# Designing a nanobody against a ribosomal subunit interface protein

A lysine stands out in this binding site, the one clearly charged side chain in a stretch of β-strands otherwise lined with small residues, a histidine and a glutamine. The target is the ribosomal subunit interface protein of a Candidatus Saccharibacteria bacterium, and the binder is a nanobody. All structures and binding changes here are computed predictions, not laboratory observations.

Target: MIHTVSAEGFDLTPKLQKYTAGKVKDIQKYIPRNARESAVLAIHFKENKKRQEKTCTLALQLPHSTLAAKETTTHMYAAFDIAIVEMRRQLADYKGKHSKYGLRHRFTRRLKRT

Starting nanobody: QVQLQESGGGLVQAGGSLRLSCAASGSIDDIIFMGWYRQAPGKEREQVAGILFNGARKYADSVKGRFTISRDNDTVYLQMNSLKPEDTAVYYCAALGFGPGHGSRPLRYWGQGTQVTVSS

Folding the sequences together gives this model.
């Protein structure tokens, strides 16, 4: 999986970069194996210092689907963690559809009888 | 409230080229993805190419090396080269973004679709 990290309103620290890399490895396991190589994950951190707002935006490009999550909190790590949890929930729905593709297809054909 | 306006579809012989355009307008503060989908008769709509807010590009395996997606501001282009009969489909521009404000769930917007027909 290809991923990118960008920051706006602050400098991306080595600690946050390392933390982000670890979470990317963890979330990749939630992507079906046949979709992992082609998957693209964009991660954007934004800080508004005047409002003390920390925002994490995730965009995940998959075959047949693009998933996204956005969270704003007062702590950047919390914004990232919450966005990751939401992305995992969306990936569970995606994986359920595609991990049973052959079986689901055959099952659906049998159920479409009048 | 994003509006997508497509152009560039048509009939072309196999091996030929077409260029699709899609202009986005309206409330587009947080467009995180723009791309092209296609749907052939009797098949599910599939993503052909996409470009993320950071410029990262993605292609379906079936079009890799033949199609190129690009973005200029709020307009997305799909250059389609070496077209094959199996590329025949209705092509849809799509955008994924967050509306004005702090909505946590993105909204998906679709164009009307443009027919691409590749003859043998």
């Amino acid at each position: 999986m290809i991923h990118t990290v960008s920051a706006e309103g602050f400098d991306l620290t080595p600690k946050l970069q390392k933390y982000t890399a670890g979470k990317v490895k963890d979330i990749q396991k939630y992507i079906p194996r046949n979709a992992r190589e082609s998957a693209v994950l964009a991660i954007h951190f934004k800080e508004n210092k005047k409002r003390q707002e920390k925002t994490c935006t995730l965009a995940l490009q998959l075959p047949h689907s693009t998933l996204a999550a956005k969270e704003t909190t007062t702590h950047m790590y919390a914004a990232f963690d919450i966005a990751i949890v939401e992305m995992r929930r969306q990936l569970a729905d995606y994986k359920g559809k595609h991990s049973k593709y052959g079986l689901r297809h055959r099952f659906t054909r049998r159920l479409k009888r009048t | 409230q994003v509006q997508l306006q497509e152009s560039g579809g048509g009939l072309v012989q196999a091996g030929g080229s077409l260029r699709l355009s899609c202009a986005a307008s309206g409330s587009i503060d947080d467009i995180i993805f723009m791309g092209w989908y296609r749907q052939a008769p009797g098949k599910e709509r599939e993503q052909v190419a996409g470009i993320l807010f950071n410029g990262a590009r993605k292609y379906a395996d079936s079009v890799k090396g033949r199609f190129t997606i690009s973005r200029d501001n709020d307009t997305v282009y799909l250059q389609m080269n070496s077209l094959k009969p199996e590329d025949t489909a209705v092509y849809y521009c799509a955008a994924l973004g967050f509306g004005p404000g702090h909505g946590s769930r993105p909204l998906r917007y679709w164009g009307q679709g443009t027919q691409v027909t590749v003859s043998s």

Numbering is sequential along each chain, not by an antibody scheme. The lysine is the target's Lys70, and it forms a salt bridge with binder Asp30 in CDR1. Nearby, binder Ile32, Phe98 and Pro106 gather around target Ala68, while binder Phe33 and Leu96 rest on target Thr66. CDR2 covers the target's Thr4, Ala42, His44, Ala59 and Gln61, and framework Gln47 hydrogen-bonds to target Gln61 and Thr66.

Each variant changes the baseline, the best nanobody so far, and is compared with it.

## 1. F53L+A56G+F98G

With F53L+A56G+F98G, computed binding goes down sharply. Beforehand, Phe53 in CDR2 covers target Ala42, His44 and Ala59, Phe98 in CDR3 covers target Ala68, Ala69 and Lys70, and Ala56 has no lasting contact. The variant cannot be placed reliably, so its contacts are unknown. Losing both aromatic rings is a plausible cause.

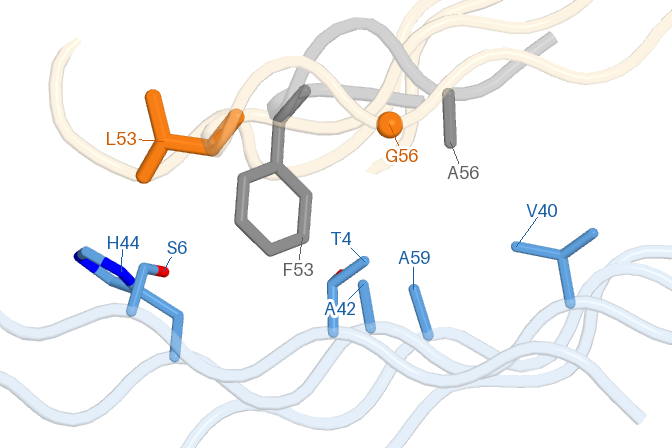
F53L and A56G near target Ala42, His44 and Ala59, with old side chains in gray, new ones in orange and target residues in blue. Throughout, dashed lines are the polar contacts of just the one model drawn; some don't hold up in repeat predictions, and the text doesn't count them.

## 2. P106L

P106L leaves computed binding about level. Leucine at this CDR3 position lies against target Ala68, as proline does. The nanobody shifts and its Asn54 reaches target Ala42, but either nonpolar side chain seems to serve. Proline stays.

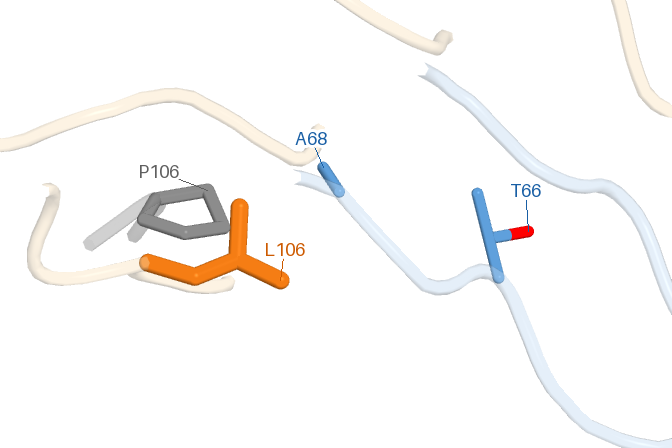
P106L beside target Thr66 and Ala68.

## 3. K58I+G103T

K58I+G103T is predicted to bind better and becomes the baseline. In CDR2, Ile58 takes over the lysine's contact with target Gln61, while CDR3 position 103 only grazes target Lys70 before and after. Binder Gln47 gains contact with target His64 and Ser65. An uncharged, branched side chain may suit the surface at Gln61, but the gain belongs to the pair.

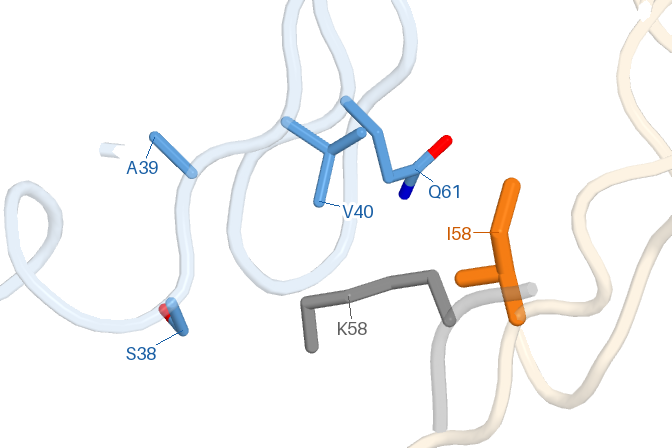
K58I with target Val40 and Gln61.

## 4. I32V

Computed binding goes up with I32V, which is carried forward. Ile32 in CDR1 presses against target Ala59 and Ala68, whereas the shorter valine only brushes these and Thr57. Binder Phe53 now reaches target Thr57 and binder Asn54 meets target Ala42, though Gln47 leaves target Ser65. Less bulk here may let CDR2 settle closer.

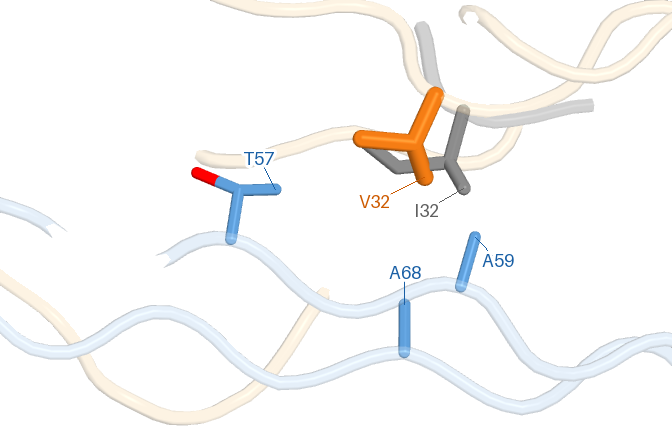
I32V among target Thr57, Ala59 and Ala68.

## 5. F53I+P106L

The F53I+P106L variant is predicted to bind much worse. Ile53 keeps target His44 and Thr57 but gives up Ala42 and Ala59, while Leu106 stays on target Ala68. The nanobody shifts, bringing its Leu52 onto target Val40 and Ala42 and costing Phe33 and Gln47 their hold on target Thr66. Since P106L is neutral in variant 2, suspicion falls on F53I or the combination.

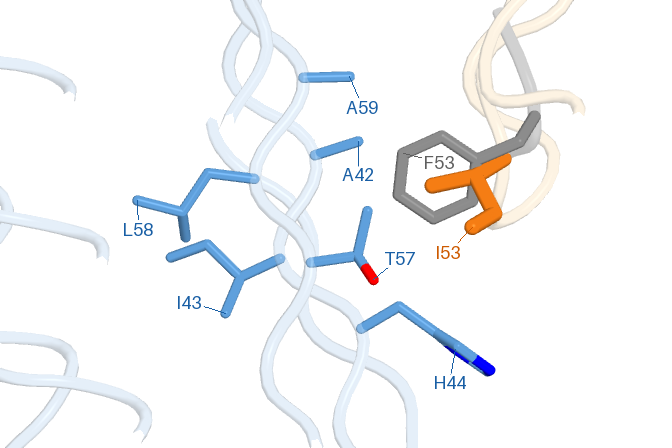
F53I with target Ala42, His44, Thr57 and Ala59.

## 6. F33M+L96N

F33M+L96N sends computed binding far down. Both positions, in CDR1 and CDR3, still touch target Thr66. However, binder Gln47 loses its hydrogen bond to that threonine, and binder Ser104 loses a backbone hydrogen bond with target Lys70. Polar asparagine may be a poor substitute for leucine against the threonine's methyl group.

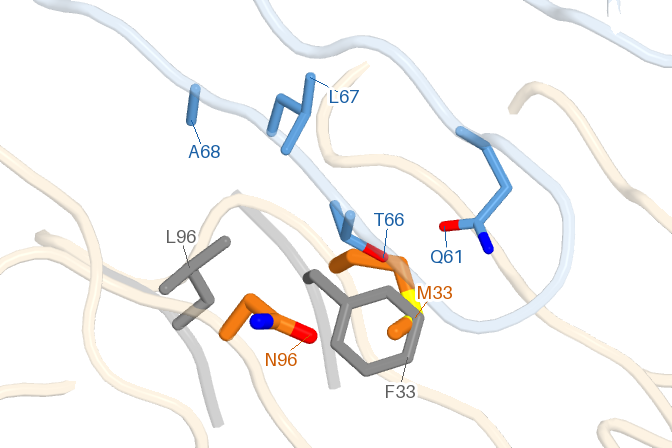
F33M and L96N around target Thr66.

## 7. L52M+L96E+T103S

Computed binding goes down steeply for L52M+L96E+T103S. Met52 in CDR2 turns leucine's glancing contacts into firmer ones with target Ala42, Ala59 and Gln61. Glu96 adds a hydrogen bond to target Thr66, Ser103 slips off target Lys70, and binder Gln47 loses its hydrogen bonds. Partly burying a carboxylate at 96 may cost more than its new bond returns.

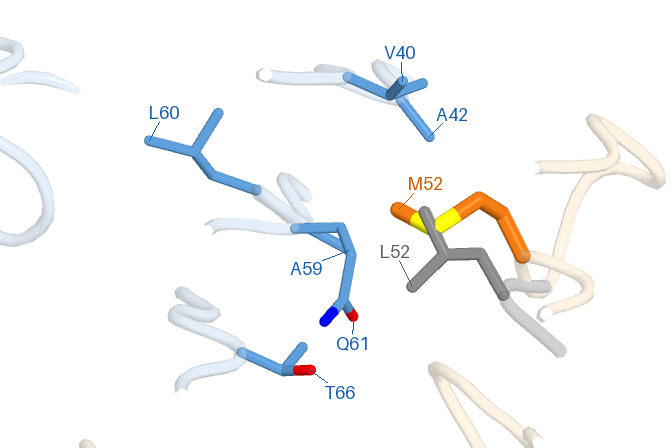
L52M with target Ala42, Ala59 and Gln61.

## 8. D30G+F98M+R105Y

D30G+F98M+R105Y is predicted to bind far worse. Glycine at 30 removes the salt bridge to target Lys70, and Met98 holds target Ala69 and Lys70 but lets go of Ala68. Tyr105 in CDR3 leans on target Glu86, which arginine only skims. That peripheral contact apparently cannot offset the losses around the lysine.

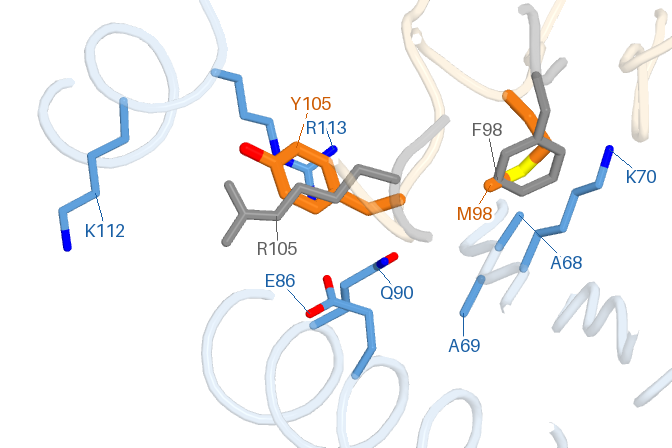
F98M and R105Y with target Ala68, Ala69, Lys70 and Glu86.

## 9. F33M+L52I+A56P

F33M+L52I+A56P makes little difference to computed binding and is not kept. Met33 stays on target Thr66, and Ile52 settles on target Ala42. Pro56 in CDR2 covers target Thr4, Val40 and Ala42, where alanine only grazes Val40. Binder Gln47 and Asn54 lose their hydrogen bonds to target Thr66 and Thr4, perhaps cancelling the added packing. Methionine's tolerance here points toward L96N as the problem in variant 6.

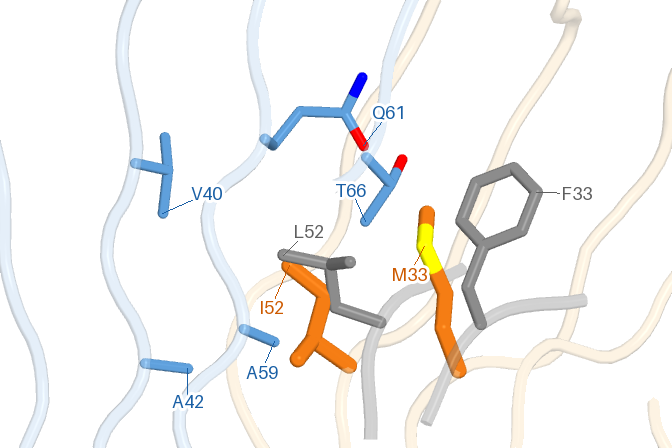
L52I and F33M with target Ala42, Gln61 and Thr66.

## 10. F53I

On its own, F53I is predicted to bind worse. Isoleucine again keeps target His44 and Thr57 without reaching Ala42 or Ala59. Binder Leu52 moves onto target Val40 and Ala42, but binder Ser104 loses its backbone bond with target Lys70. With the rest of CDR2 as it stands, the broad ring seems to cover this surface better.

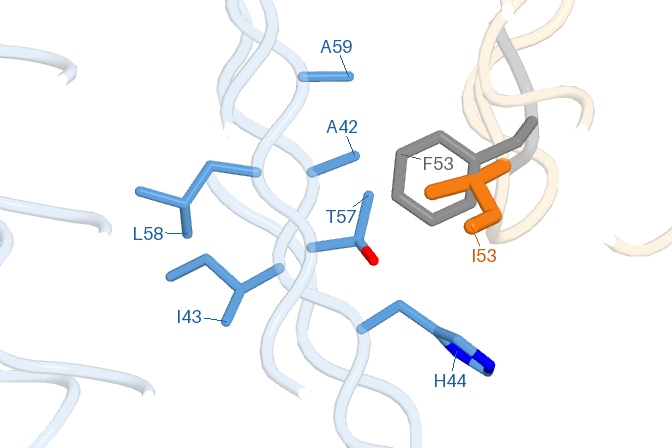
F53I facing target Ala42, His44, Thr57 and Ala59.

## 11. N54W+I58V+H102Y

A large drop in computed binding follows N54W+I58V+H102Y. Trp54 in CDR2 lies against target His44, abandoning asparagine's hydrogen bond to Thr4 and its contact with Ala42. Val58 retains target Gln61, while Tyr102 in CDR3 meets target Thr72 more loosely than histidine does. Binder Phe53 also leaves target Ala42, suggesting that tryptophan crowds the loop.

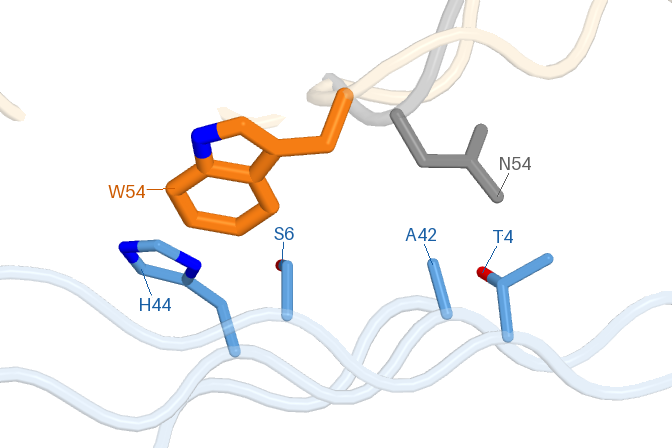
N54W near target Thr4, Ser6, Ala42 and His44.

## 12. A56P

Computed binding holds steady with A56P alone, so the baseline stands. Proline extends alanine's faint contact into packing against target Thr4 and Val40, and binder Leu52 gains target Val40 and Ala42. As in variant 9, binder Asn54 and Gln47 lose hydrogen bonds to target Thr4 and Thr66, and the exchange appears even.

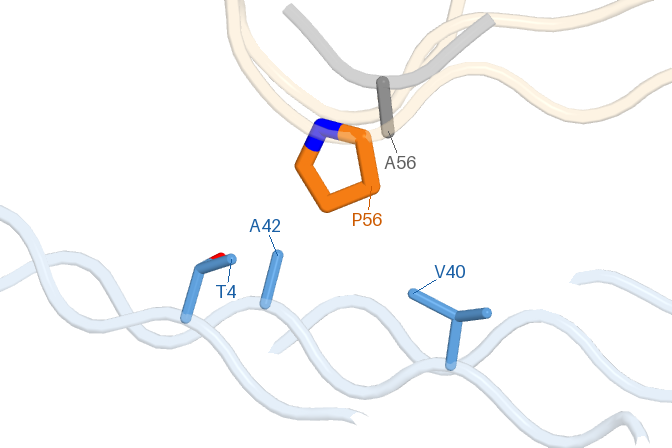
A56P with target Thr4, Val40 and Ala42.

## 13. F53I+N54G+A56P

Together, F53I+N54G+A56P are predicted to bind better, and all are carried forward. Ile53 holds target His44 and Thr57. Gly54 gives up asparagine's bond to target Thr4 and only skims Ser6 and His44, while Pro56 covers target Thr4 and Ala42. The nanobody shifts, with Leu52 and Ile58 closing on target Val40, although its hydrogen bonds to target Thr66 and the Lys70 backbone are lost.

F53I alone lowers computed binding and A56P alone is neutral, so context matters. Glycine's flexibility may let the loop seat both side chains, but N54G is never tested by itself.

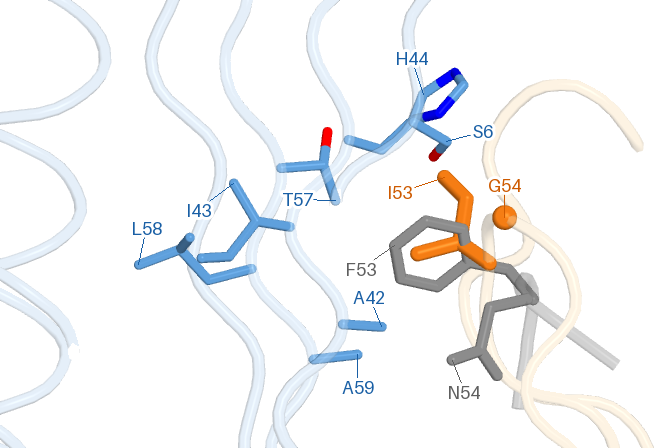
F53I and N54G with target Ser6, Ala42, His44 and Thr57.

## 14. S104T+P106L

S104T+P106L is predicted to bind about as well as the baseline and is not adopted. Thr104 in CDR3 reaches target Glu86, where serine has no lasting contact, and Leu106 replaces proline against target Ala68. Extra contact at this edge seems to add little.

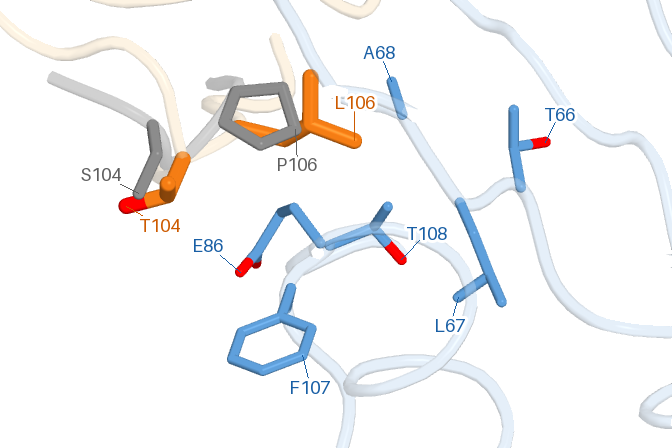
P106L and S104T with target Ala68 and Glu86.

## 15. I53R+G54Q+I58F

I53R+G54Q+I58F takes computed binding down a long way. Arg53 has only fleeting contact with target His44 and Thr57, where isoleucine sits firmly, and Gln54 hydrogen-bonds to target Ser6. Phe58 keeps target Gln61 but loses Val40, and binder Pro56 leaves target Thr4. Hydrogen bonds to target Thr66 and the Lys70 backbone return, yet apparently cannot replace the close nonpolar fit of CDR2.

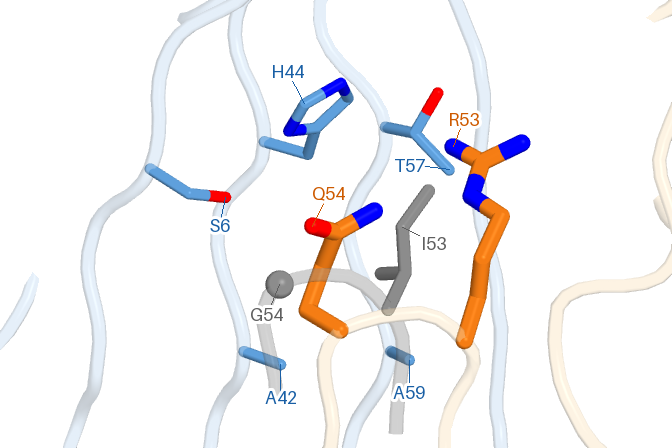
I53R and G54Q with target Ser6, His44 and Thr57.

## 16. D30S+L96D

With D30S+L96D, the nanobody is predicted to bind much worse. Ser30 trades the salt bridge for a hydrogen bond to target Lys70, though binder Asp29 takes over the ionic pairing. Asp96 hydrogen-bonds to target Thr66, and binder Gln47 loses its bond to target Gln61. Because the lysine keeps an acidic partner, another polar residue at 96 is the likelier cause.

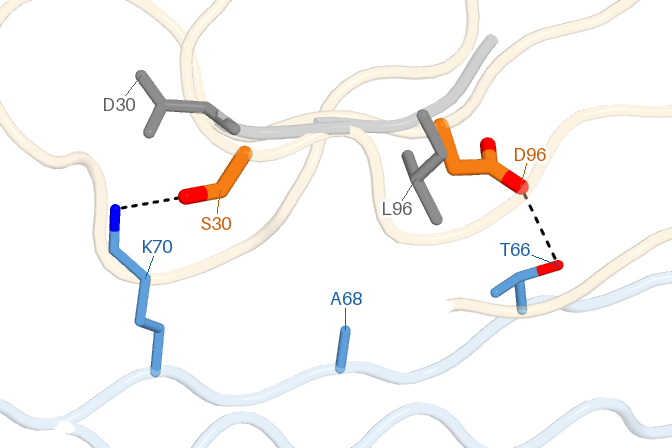
D30S and L96D with target Thr66, Ala68 and Lys70.

## 17. L52T+I53Y+F98W

Computed binding goes down heavily with L52T+I53Y+F98W. Thr52 moves from target Val40 and Ala42 to Ala59 and Gln61, and Tyr53 keeps target His44 but loses Thr57. Trp98 retains phenylalanine's contacts and adds target Thr57. The nanobody shifts, and its Arg105 forms a salt bridge with target Asp93. The new contacts do not explain the drop, though disturbed CDR2 packing might.

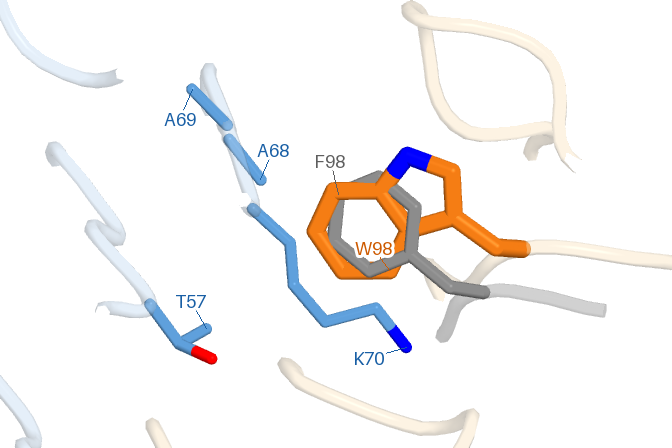
F98W with target Thr57, Ala68, Ala69 and Lys70.

## The resulting design

The best design is variant 13, which carries I32V+F53I+N54G+A56P+K58I+G103T. It is predicted to bind far better than the starting nanobody, and its interface is modelled with confidence.

Final nanobody: QVQLQESGGGLVQAGGSLRLSCAASGSIDDIVFMGWYRQAPGKEREQVAGILIGGPRIYADSVKGRFTISRDNDTVYLQMNSLKPEDTAVYYCAALGFGPGHTSRPLRYWGQGTQVTVSS

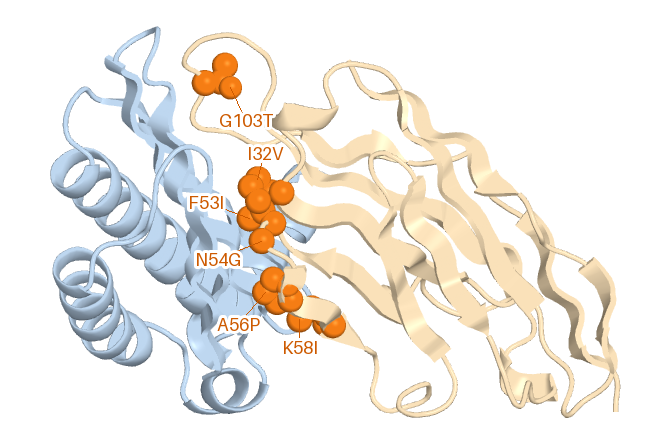
The whole final complex, with the target in pale blue, the binder in pale orange and side chains that differ from the start as orange spheres.

## What this target wants

The predictions favor compact nonpolar side chains over the target's strands. In CDR2, that means Leu52 on target Val40 and Ala42, Ile53 on target His44 and Thr57, Pro56 on target Thr4 and Ala42, and Ile58 on target Val40 and Gln61. Ile53, Gly54 and Pro56 are favored as a set, since with Asn54 and Ala56 in place phenylalanine does better at 53.

Across the rest of the site, they favor valine over isoleucine at binder position 32 beside target Ala68, Leu96 on target Thr66, and Phe98 across target Ala68, Ala69 and Lys70. Binder Asp30 supplies an acid for that lysine, and binder Gln47 a hydrogen bond for target Gln61. Position 106 accepts proline or leucine.

The predictions weigh against polar or acidic residues at 96, replacing Asp30 or Phe98, and large side chains at 54, though each is tested only alongside other changes. A new hydrogen bond or salt bridge is not enough to raise computed binding here, and is best avoided when it comes at the expense of nonpolar fit.